Student: The target is a DUF5643 domain-containing protein from Clostridium: MLKIDTKEIKLNNSFTLENGEKIILEKYTSNALGQNIFCRVENYNKNESYDIALRGTDDLGNKVGFFMKRSSKDSMVLRYSNIDRNLDENAKELILTPYAVKFPEQGGKLSNDFEQVGEEFKISLE

The starting nanobody, numbered sequentially, is: EVQLVESGGGLVQAGGSLGLSCSASGLTDYILAMGWYRQAPGKQREFVARIFFNGGINYADTVKGRFTISRDNAKNTVYLQMNSLKPEDTAVYYCSSYVSASDEYWGQGTLVTVSS

Backbone model:
Amino acid sequence: MLKIDTKEIKLNNSFTLENGEKIILEKYTSNALGQNIFCRVENYNKNESYDIALRGTDDLGNKVGFFMKRSSKDSMVLRYSNIDRNLDENAKELILTPYAVKFPEQGGKLSNDFEQVGEEFKISLE
Amino acid sequence: EVQLVESGGGLVQAGGSLGLSCSASGLTDYILAMGWYRQAPGKQREFVARIFFNGGINYADTVKGRFTISRDNAKNTVYLQMNSLKPEDTAVYYCSSYVSASDEYWGQGTLVTVSS
């Protein structure tokens, strides 16, 4: 079975959650199976957990979003997801802003109140 | 889509122990947390315990020290060990999972009855 061609782009963006965890974006990958952003996690805090999303647009004006897959203490993967369409093959730039929402420690439903946790940044896809 | 199947419910005497398990199938790569809620007759569903796949754990105050949640990463299965059971622990226990930026998914529930 042949290897899937994967485009890799190095990243160096980061943001810090209110619990002190620092999320460091290290690379973007794109292949036939989808697009992912691989992150390293510093200052892991098992007492406070977040759901994280990167949201924004491409340079063509299409909405884009990257949402958490399973993670570990020191890493996480954010996968491209859009119910209506794949990432546009002609997109040359992603403009993304990090958002998060905290899981309630005593249980209950997770709030839908994602809050911005970092500054807008760009990923060049060329 | 995530599908959840609970097992392990039953009748147990007060002071006894019981273990529940829940297996997830489907799009499990996106599950951030799995947990347990319970609902006694005529009551609202209440949180029991939750485990995050990156290592965090939460317990409701009413079960802390008596119940232990754990997971088996290789099988997408979570467990709830319930010790020192009391009649007020009687409820239908539901497994839940949370998928990022989406909704929670629920199992069908398993009945636990604790007799005095």
């Amino acid at each position: 079975m042949l290897k899937i061609d994967t485009k890799e782009i190095k990243l160096n963006n980061s943001f810090t959650l209110e619990n002190g965890e620092k999320i460091i974006l290290e690379k973007y990958t794109s292949n036939a199976l989808g697009q992912n952003i691989f992150c390293r996690v510093e200052n892991y805090n098992k007492n406070e957990s977040y759901d994280i999303a990167l949201r924004g647009t491409d340079d063509l004006g299409n909405k884009v979003g990257f949402f958490m897959k399973r993670s570990s203490k020191d890493s996480m993967v954010l996968r491209y997801s859009n119910i209506d369409r794949n990432l546009d093959e002609n997109a040359k730039e992603l403009i993304l802003t990090p958002y998060a929402v905290k899981f309630p420690e005593q249980g209950g439903k997770l709030s839908n109140d994602f809050e911005q946790v970092g500054e807008e940044f760009k990923i060049s896809l060329e | 889509e995530v599908q959840l199947v609970e097992s392990g419910g039953g009748l147990v005497q007060a002071g006894g122990s019981l273990g529940l398990s829940c297996s997830a199938s489907g799009l499990t790569d996106y599950i951030l947390a799995m947990g347990w809620y319970r609902q006694a007759p005529g009551k609202q569903r209440e949180f029991v315990a939750r485990i995050f796949f990156n290592g965090g754990i939460n317990y409701a105050d009413t079960v802390k020290g008596r119940f232990t949640i754990s997971r088996d990463n290789a099988k997408n299965t979570v467990y709830l060990q319930m010790n020192s059971l009391k009649p007020e622990d009687t409820a239908v226990y539901y497994c839940s999972s949370y998928v990022s930026a989406s909704d929670e998914y629920w199992g069908q529930g398993t009945l636990v009855t604790v007799s005095s």

Tutor: All structures and binding effects here are computed, not measured.

Student: The first design is Tyr98Asp in CDR3. Tyr98 hydrogen-bonds to target Asp51 and lies against it, Phe103 and Leu110. What happens?

Tutor: Predicted binding is much weaker, with no reliable pose. Aspartate probably sacrifices the ring's packing while putting negative charge beside target Asp51.

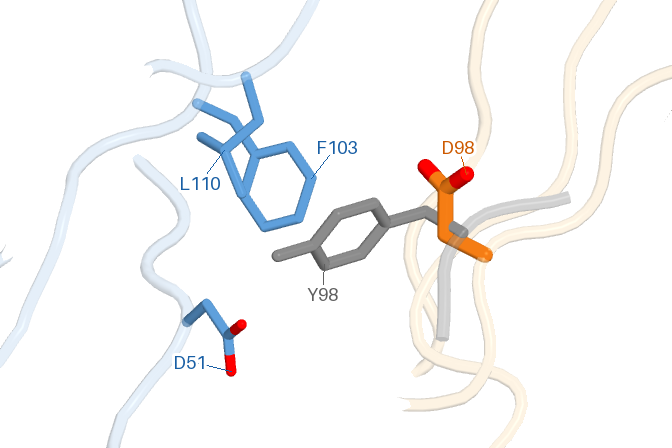
Tyr98Asp overlaid on the earlier pose, with the old side chain gray, the new one orange, and target Asp51, Phe103 and Leu110 blue. Only one of the repeated predictions is pictured each time, with dashes for its possible hydrogen bonds; a bond that most other predictions lack is treated as absent in the text.

Student: What about Asp29Glu/Ile31Trp in CDR1? Asp29 shares a backbone hydrogen bond with target Arg70, which Ile31 only grazes.

Tutor: The pair is predicted to be strongly deleterious. No convincing complex forms; tryptophan may be too bulky here, but the two effects can't be separated.

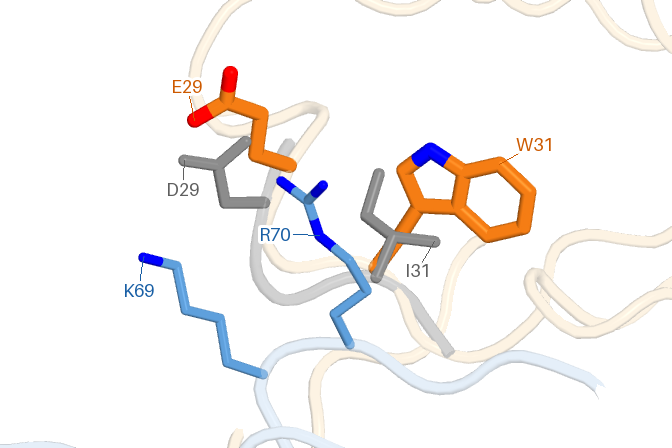
Asp29Glu/Ile31Trp beside target Lys69 and Arg70.

Student: Tyr98Met/Ser100Asp/Glu104Tyr changes that same tyrosine and two other CDR3 residues. Ser100 hydrogen-bonds to target Asp51 and the Met68 backbone, while Glu104 brushes target Lys109.

Tutor: This comes out far behind in the prediction, without a dependable pose. Losing the ring and adding an acid near target Asp51 could both contribute.

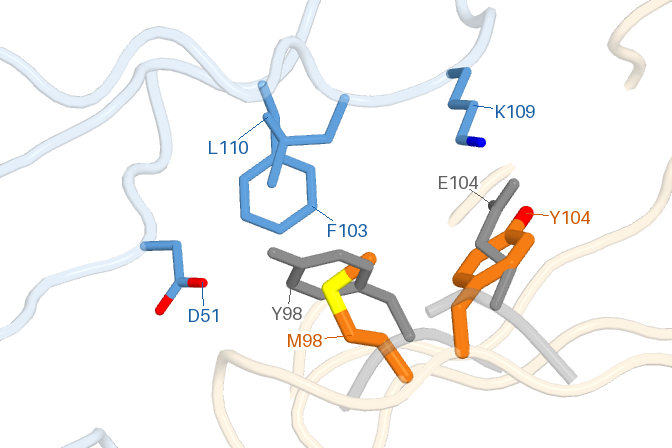
Glu104Tyr and Tyr98Met overlaid on the earlier pose, with target Asp51, Phe103, Lys109 and Leu110.

Student: And Ser100Met alone? Besides its hydrogen bonds, that serine rests against target Met68.

Tutor: It is expected to reduce affinity sharply. The binding geometry becomes uncertain, suggesting that a long nonpolar chain can't replace a small hydroxyl here.

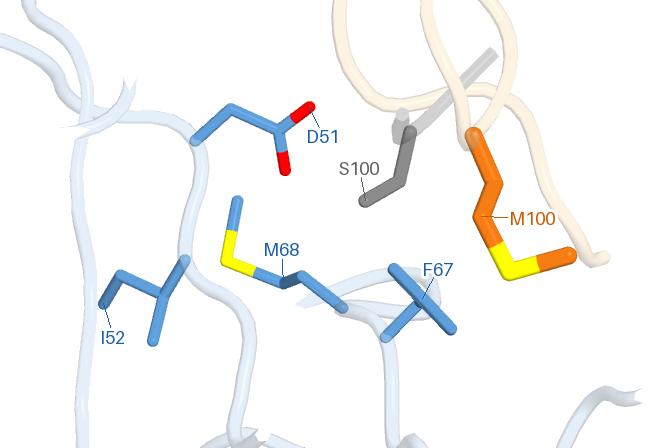
Ser100Met among target Asp51, Ile52, Phe67 and Met68.

Student: Next is Thr28Val/Tyr30Leu/Ser102Gly. In CDR1, Thr28's backbone bonds to target Arg70, and Tyr30 leans on target Lys69 and Arg79. CDR3's Ser102 has no steady partner.

Tutor: Predicted binding is stronger, so this replaces the start as the current lead. Val28 and Leu30 retain those contacts, and Gly102's backbone bonds to target Asn112. Binder Leu32 gains contact with target Lys69, and binder Ser100 meets target Phe67 but loses its Met68 hydrogen bond. Glycine may help the loop settle, though no mutation can take sole credit.

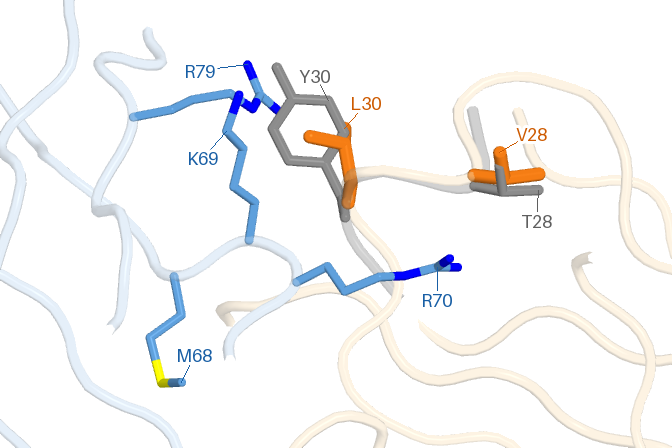
Tyr30Leu and Thr28Val with target Met68, Lys69, Arg70 and Arg79.

Student: How does Tyr59Leu/Tyr98Arg compare with that? CDR2's Tyr59 bonds through its backbone to target Gln106, and Tyr98 spans target Asp51, Phe103 and Leu110.

Tutor: The modelled interaction gets much weaker. Arg98 forms a salt bridge with target Asp51, bonds to the Ser111 backbone and still touches Phe103 and Leu110. However, Leu59 has no stable contact, and binder Leu30 and Leu32 leave target Lys69. The new charge pair apparently can't offset these changes.

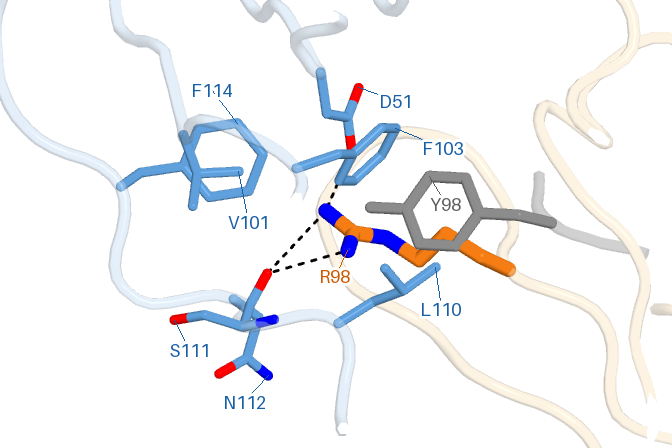
Tyr98Arg with target Asp51, Phe103, Leu110 and Ser111.

Student: Consider Val28Leu/Phe53Met/Ala101Thr. Val28's backbone and CDR2's Phe53 contact target Arg70. CDR3's Ala101 touches target Phe67 and makes a backbone bond to Asp51.

Tutor: This is predicted to be deleterious. Leu28 disengages, Met53 merely skims target Ser71, and Thr101 keeps target Phe67 but loses the Asp51 bond. Any of these losses could matter.

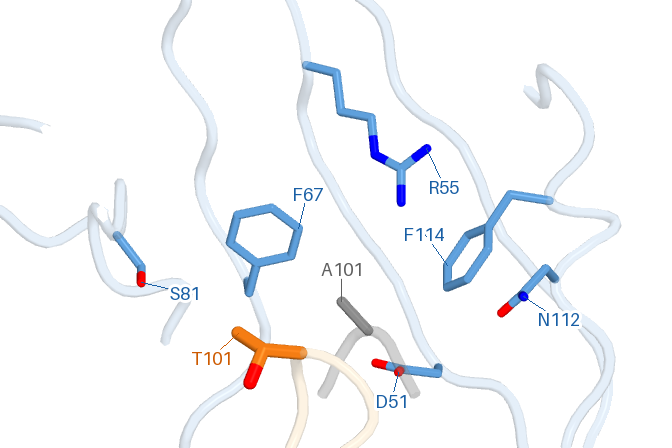
Ala101Thr near target Asp51, Arg55 and Phe67.

Student: What does Phe52Trp do? This CDR2 ring sits against target Ser49 and Phe103.

Tutor: Predicted binding is far weaker. Trp52 keeps both contacts and adds a hydrogen bond to target Ser49, but CDR1 loses Asp29's backbone bond to target Arg70 and Leu30's contact with target Lys69. The larger ring may shift the whole binder.

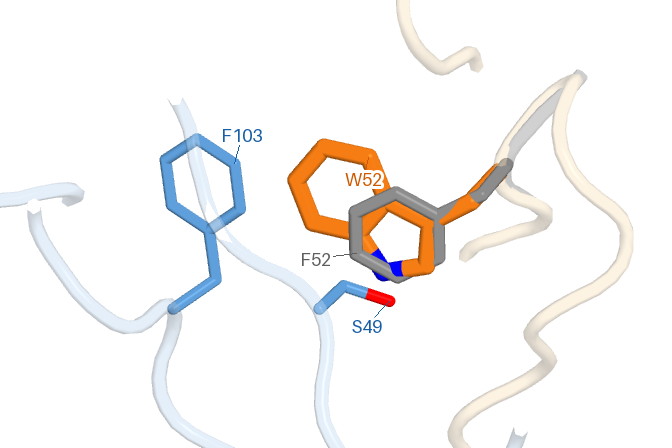
Phe52Trp beside target Ser49 and Phe103.

Student: And Leu30Phe/Phe53Trp? Leu30 contacts target Lys69 and Arg79, and Phe53 contacts target Arg70.

Tutor: It is predicted to be neutral, so the current lead stays. Both rings keep those contacts, and Phe30 adds target Met68. Binder Ile31 gains a backbone bond to target Arg70, while binder Ser100 trades target Asp51 and Phe67 for a Met68 hydrogen bond. Gains and losses seem to cancel.

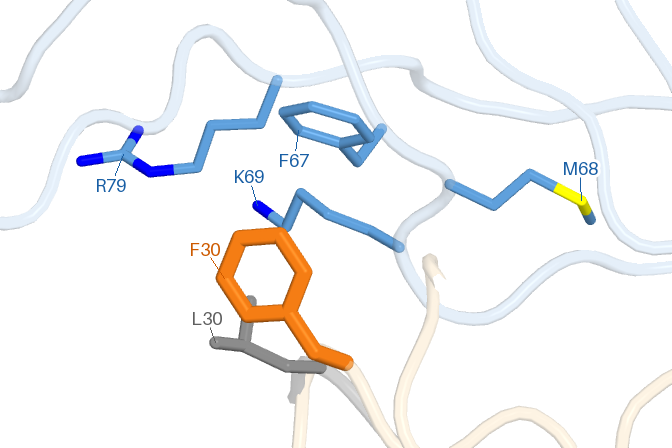
Leu30Phe with target Phe67, Met68, Lys69 and Arg79.

Student: Leu30Tyr/Arg50Lys/Ser100Pro changes that leucine again. CDR2's Arg50 touches target Phe103 and bonds to the Pro104 backbone, while Ser100 contacts target Asp51, Phe67 and Met68.

Tutor: This is expected to reduce affinity greatly, and no trustworthy pose emerges. Proline removes the hydroxyl and constrains the backbone, although the other mutations may share the blame.

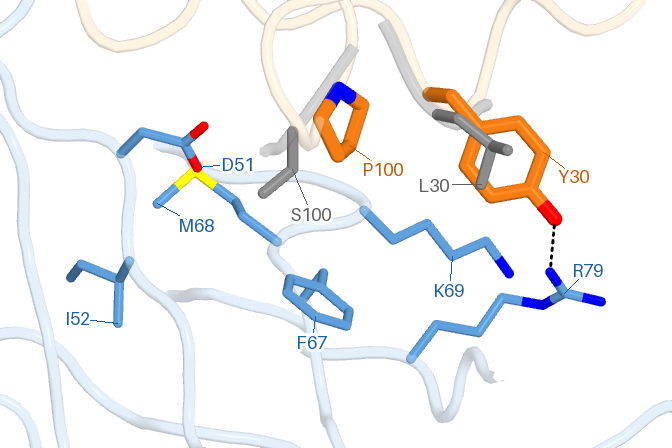
Leu30Tyr and Ser100Pro with target Asp51, Phe67, Met68, Lys69 and Arg79.

Student: What about Phe52Leu/Ala101Gly? Phe52 meets target Ser49 and Phe103, and Ala101 meets target Asp51 and Phe67.

Tutor: It comes out ahead in the prediction and becomes the current lead. Leu52 retains target Phe103, and Gly101's backbone bonds to both target Asp51 and Arg55. Binder Asp29 exchanges its backbone bond to target Arg70 for a salt bridge with Arg79, while binder Leu30 and Leu32 gain target Phe67 and Phe103, respectively. The smaller residues may together allow a closer fit.

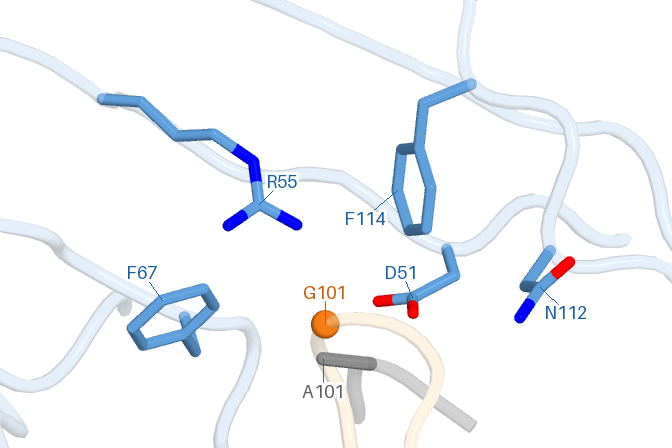
Ala101Gly near target Asp51, Arg55 and Phe67.

Student: Now Leu27Tyr/Ser100Arg/Gly101Ser. CDR1's Leu27 hardly reaches target Arg79 and Ser81, whereas the other two supply hydrogen bonds to target Asp51, Met68 and Arg55.

Tutor: The modelled interaction gets far weaker, leaving the binder's placement unclear. Larger side chains at 100 and 101 plausibly crowd that network.

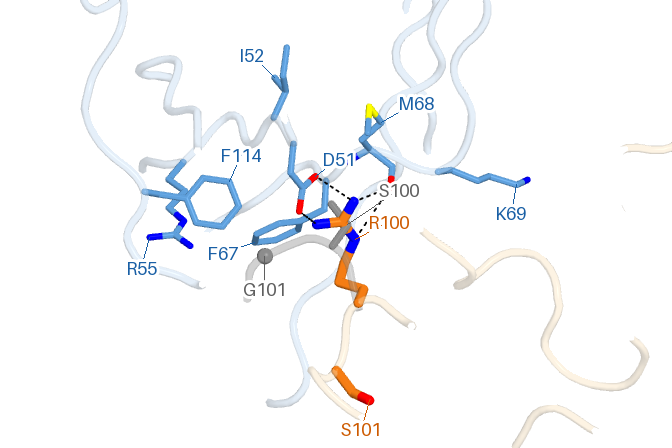
Ser100Arg and Gly101Ser with target Asp51, Arg55, Phe67 and Met68.

Student: How does Leu30Asn fare? The leucine now rests on target Phe67, Lys69 and Arg79.

Tutor: It falls far behind in the prediction. Asn30 hydrogen-bonds to the backbones of target Phe67 and Met68, but the packing is gone. The target's ring and the carbon stems of its lysine and arginine likely prefer a nonpolar partner.

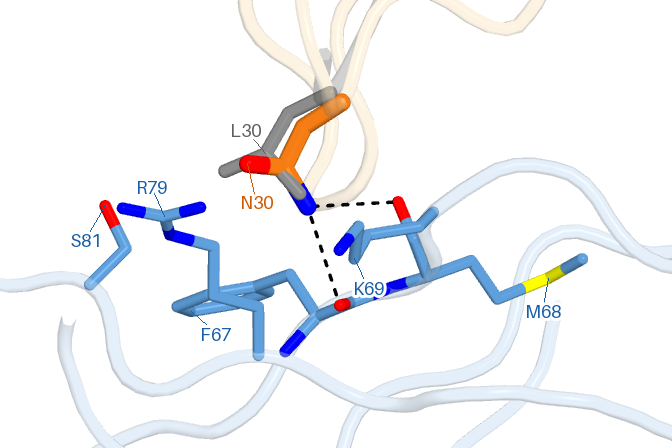
Leu30Asn with target Phe67, Met68, Lys69 and Arg79.

Student: And Leu32Glu, where the CDR1 leucine nestles against target Asp51, Met68 and Phe103?

Tutor: It is predicted to be highly deleterious, with no credible pose. Glutamate would probably bury a charge between nonpolar groups and another acid.

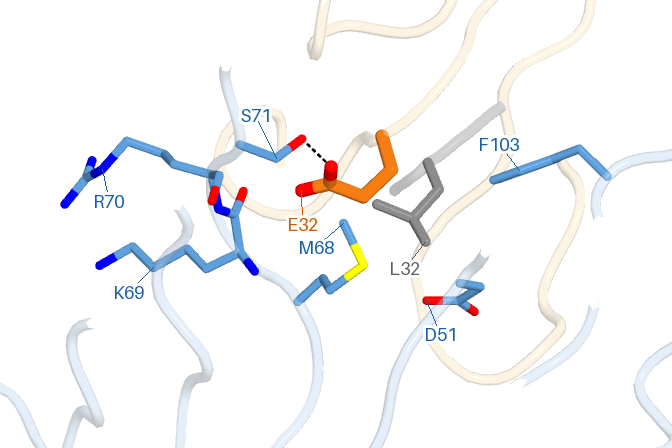
Leu32Glu among target Asp51, Met68 and Phe103.

Student: In Leu52Ile/Tyr98Lys, both old residues touch target Phe103, and the tyrosine also engages Asp51 and Leu110. What follows?

Tutor: Predicted binding is much weaker. Ile52 touches target Ser49 and Phe103. Lys98 keeps target Leu110 and bonds to Asn112, but misses Asp51 and Phe103, and binder Gly101 loses target Arg55. The missing ring is the likelier cause, since every design without it fares poorly.

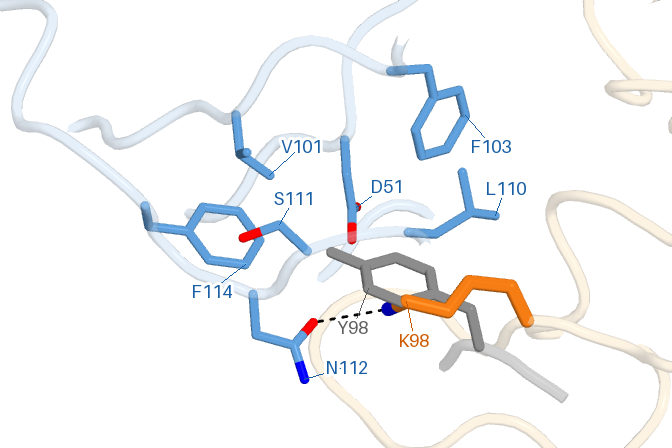
Tyr98Lys with target Asp51, Phe103, Leu110 and Asn112.

Student: What about Phe53Trp by itself? In the current lead, Phe53 lies against target Met68 and Ser71.

Tutor: It is expected to enhance affinity and is carried forward. Trp53 covers target Ser49, Met68, Arg70 and Phe103 and bonds to the Ser72 backbone. Binder Asp29 also regains its backbone bond to target Arg70. The broad ring, with its hydrogen-bond donor, seems to fill this site better. Its earlier neutral showing came alongside Phe30, Phe52 and Ala101, so context probably matters.

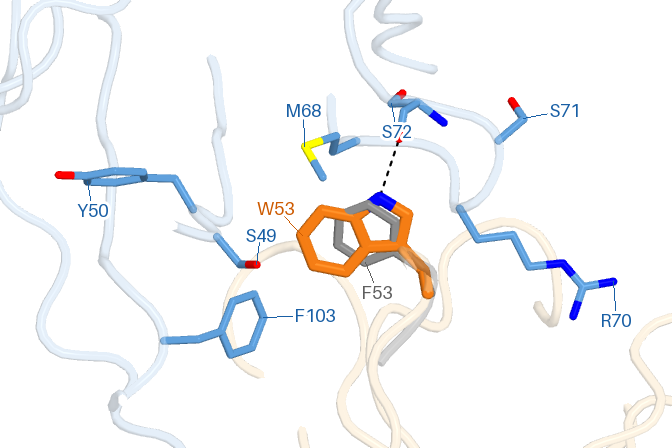
Phe53Trp with target Ser49, Met68, Arg70, Ser72 and Phe103.

Student: And Val28Glu/Asp29Glu/Gly101Arg? Val28 grazes target Arg70, Asp29 engages target Lys69, Arg70 and Arg79, and Gly101 bonds to target Asp51 and Arg55.

Tutor: The modelled interaction gets much weaker. Glu28 remains peripheral, and Glu29 adds a salt bridge to target Lys69. Arg101 rests on target Phe67 and Ile83 without glycine's backbone bonds, and binder Ser100 and Trp53 lose their bonds to target Asp51 and Ser72, respectively. That disruption likely outweighs the added attraction.

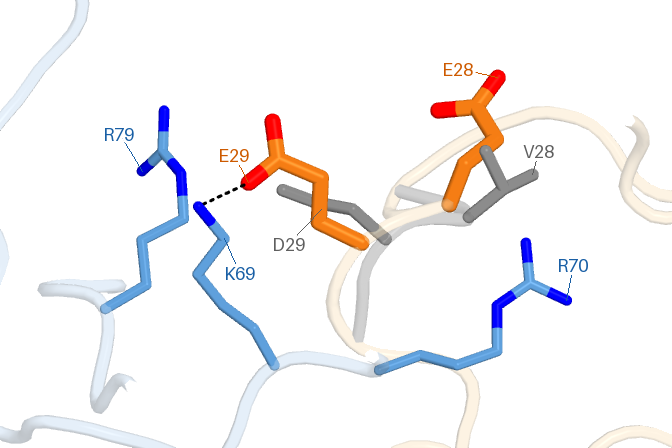
Asp29Glu and Val28Glu beside target Lys69, Arg70 and Arg79.

Student: Which design is best overall?

Tutor: The one carrying Thr28Val/Tyr30Leu/Phe52Leu/Phe53Trp/Ala101Gly/Ser102Gly, whose predicted binding is far stronger than the start's: EVQLVESGGGLVQAGGSLGLSCSASGLVDLILAMGWYRQAPGKQREFVARILWNGGINYADTVKGRFTISRDNAKNTVYLQMNSLKPEDTAVYYCSSYVSGGDEYWGQGTLVTVSS

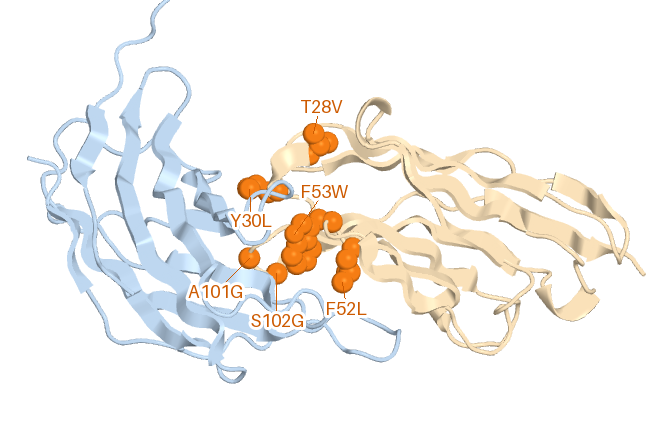
The final complex, with the target pale blue, the binder pale orange and side chains that differ from the start as orange spheres.

Student: So what does this target want from a binder?

Tutor: The predictions favor a CDR3 built around target Asp51: Tyr98 for its ring and hydroxyl, Ser100 as a small hydrogen-bonding residue, and Gly101 for backbone bonds that also reach target Arg55. They favor nonpolar Leu30 and Leu32 against the patch around target Phe67, Met68 and Phe103, with acidic Asp29 near target Arg79. In CDR2, they favor a modest Leu52 beside a broad Trp53, while Arg50 bonds to the target's backbone at Pro104 and Gly108.

They argue against replacing Tyr98, enlarging 100 or 101, making 30 or 32 strongly polar, or putting tryptophan at 52. A new salt bridge or hydrogen bond appears to be a poor trade when it costs this close fit.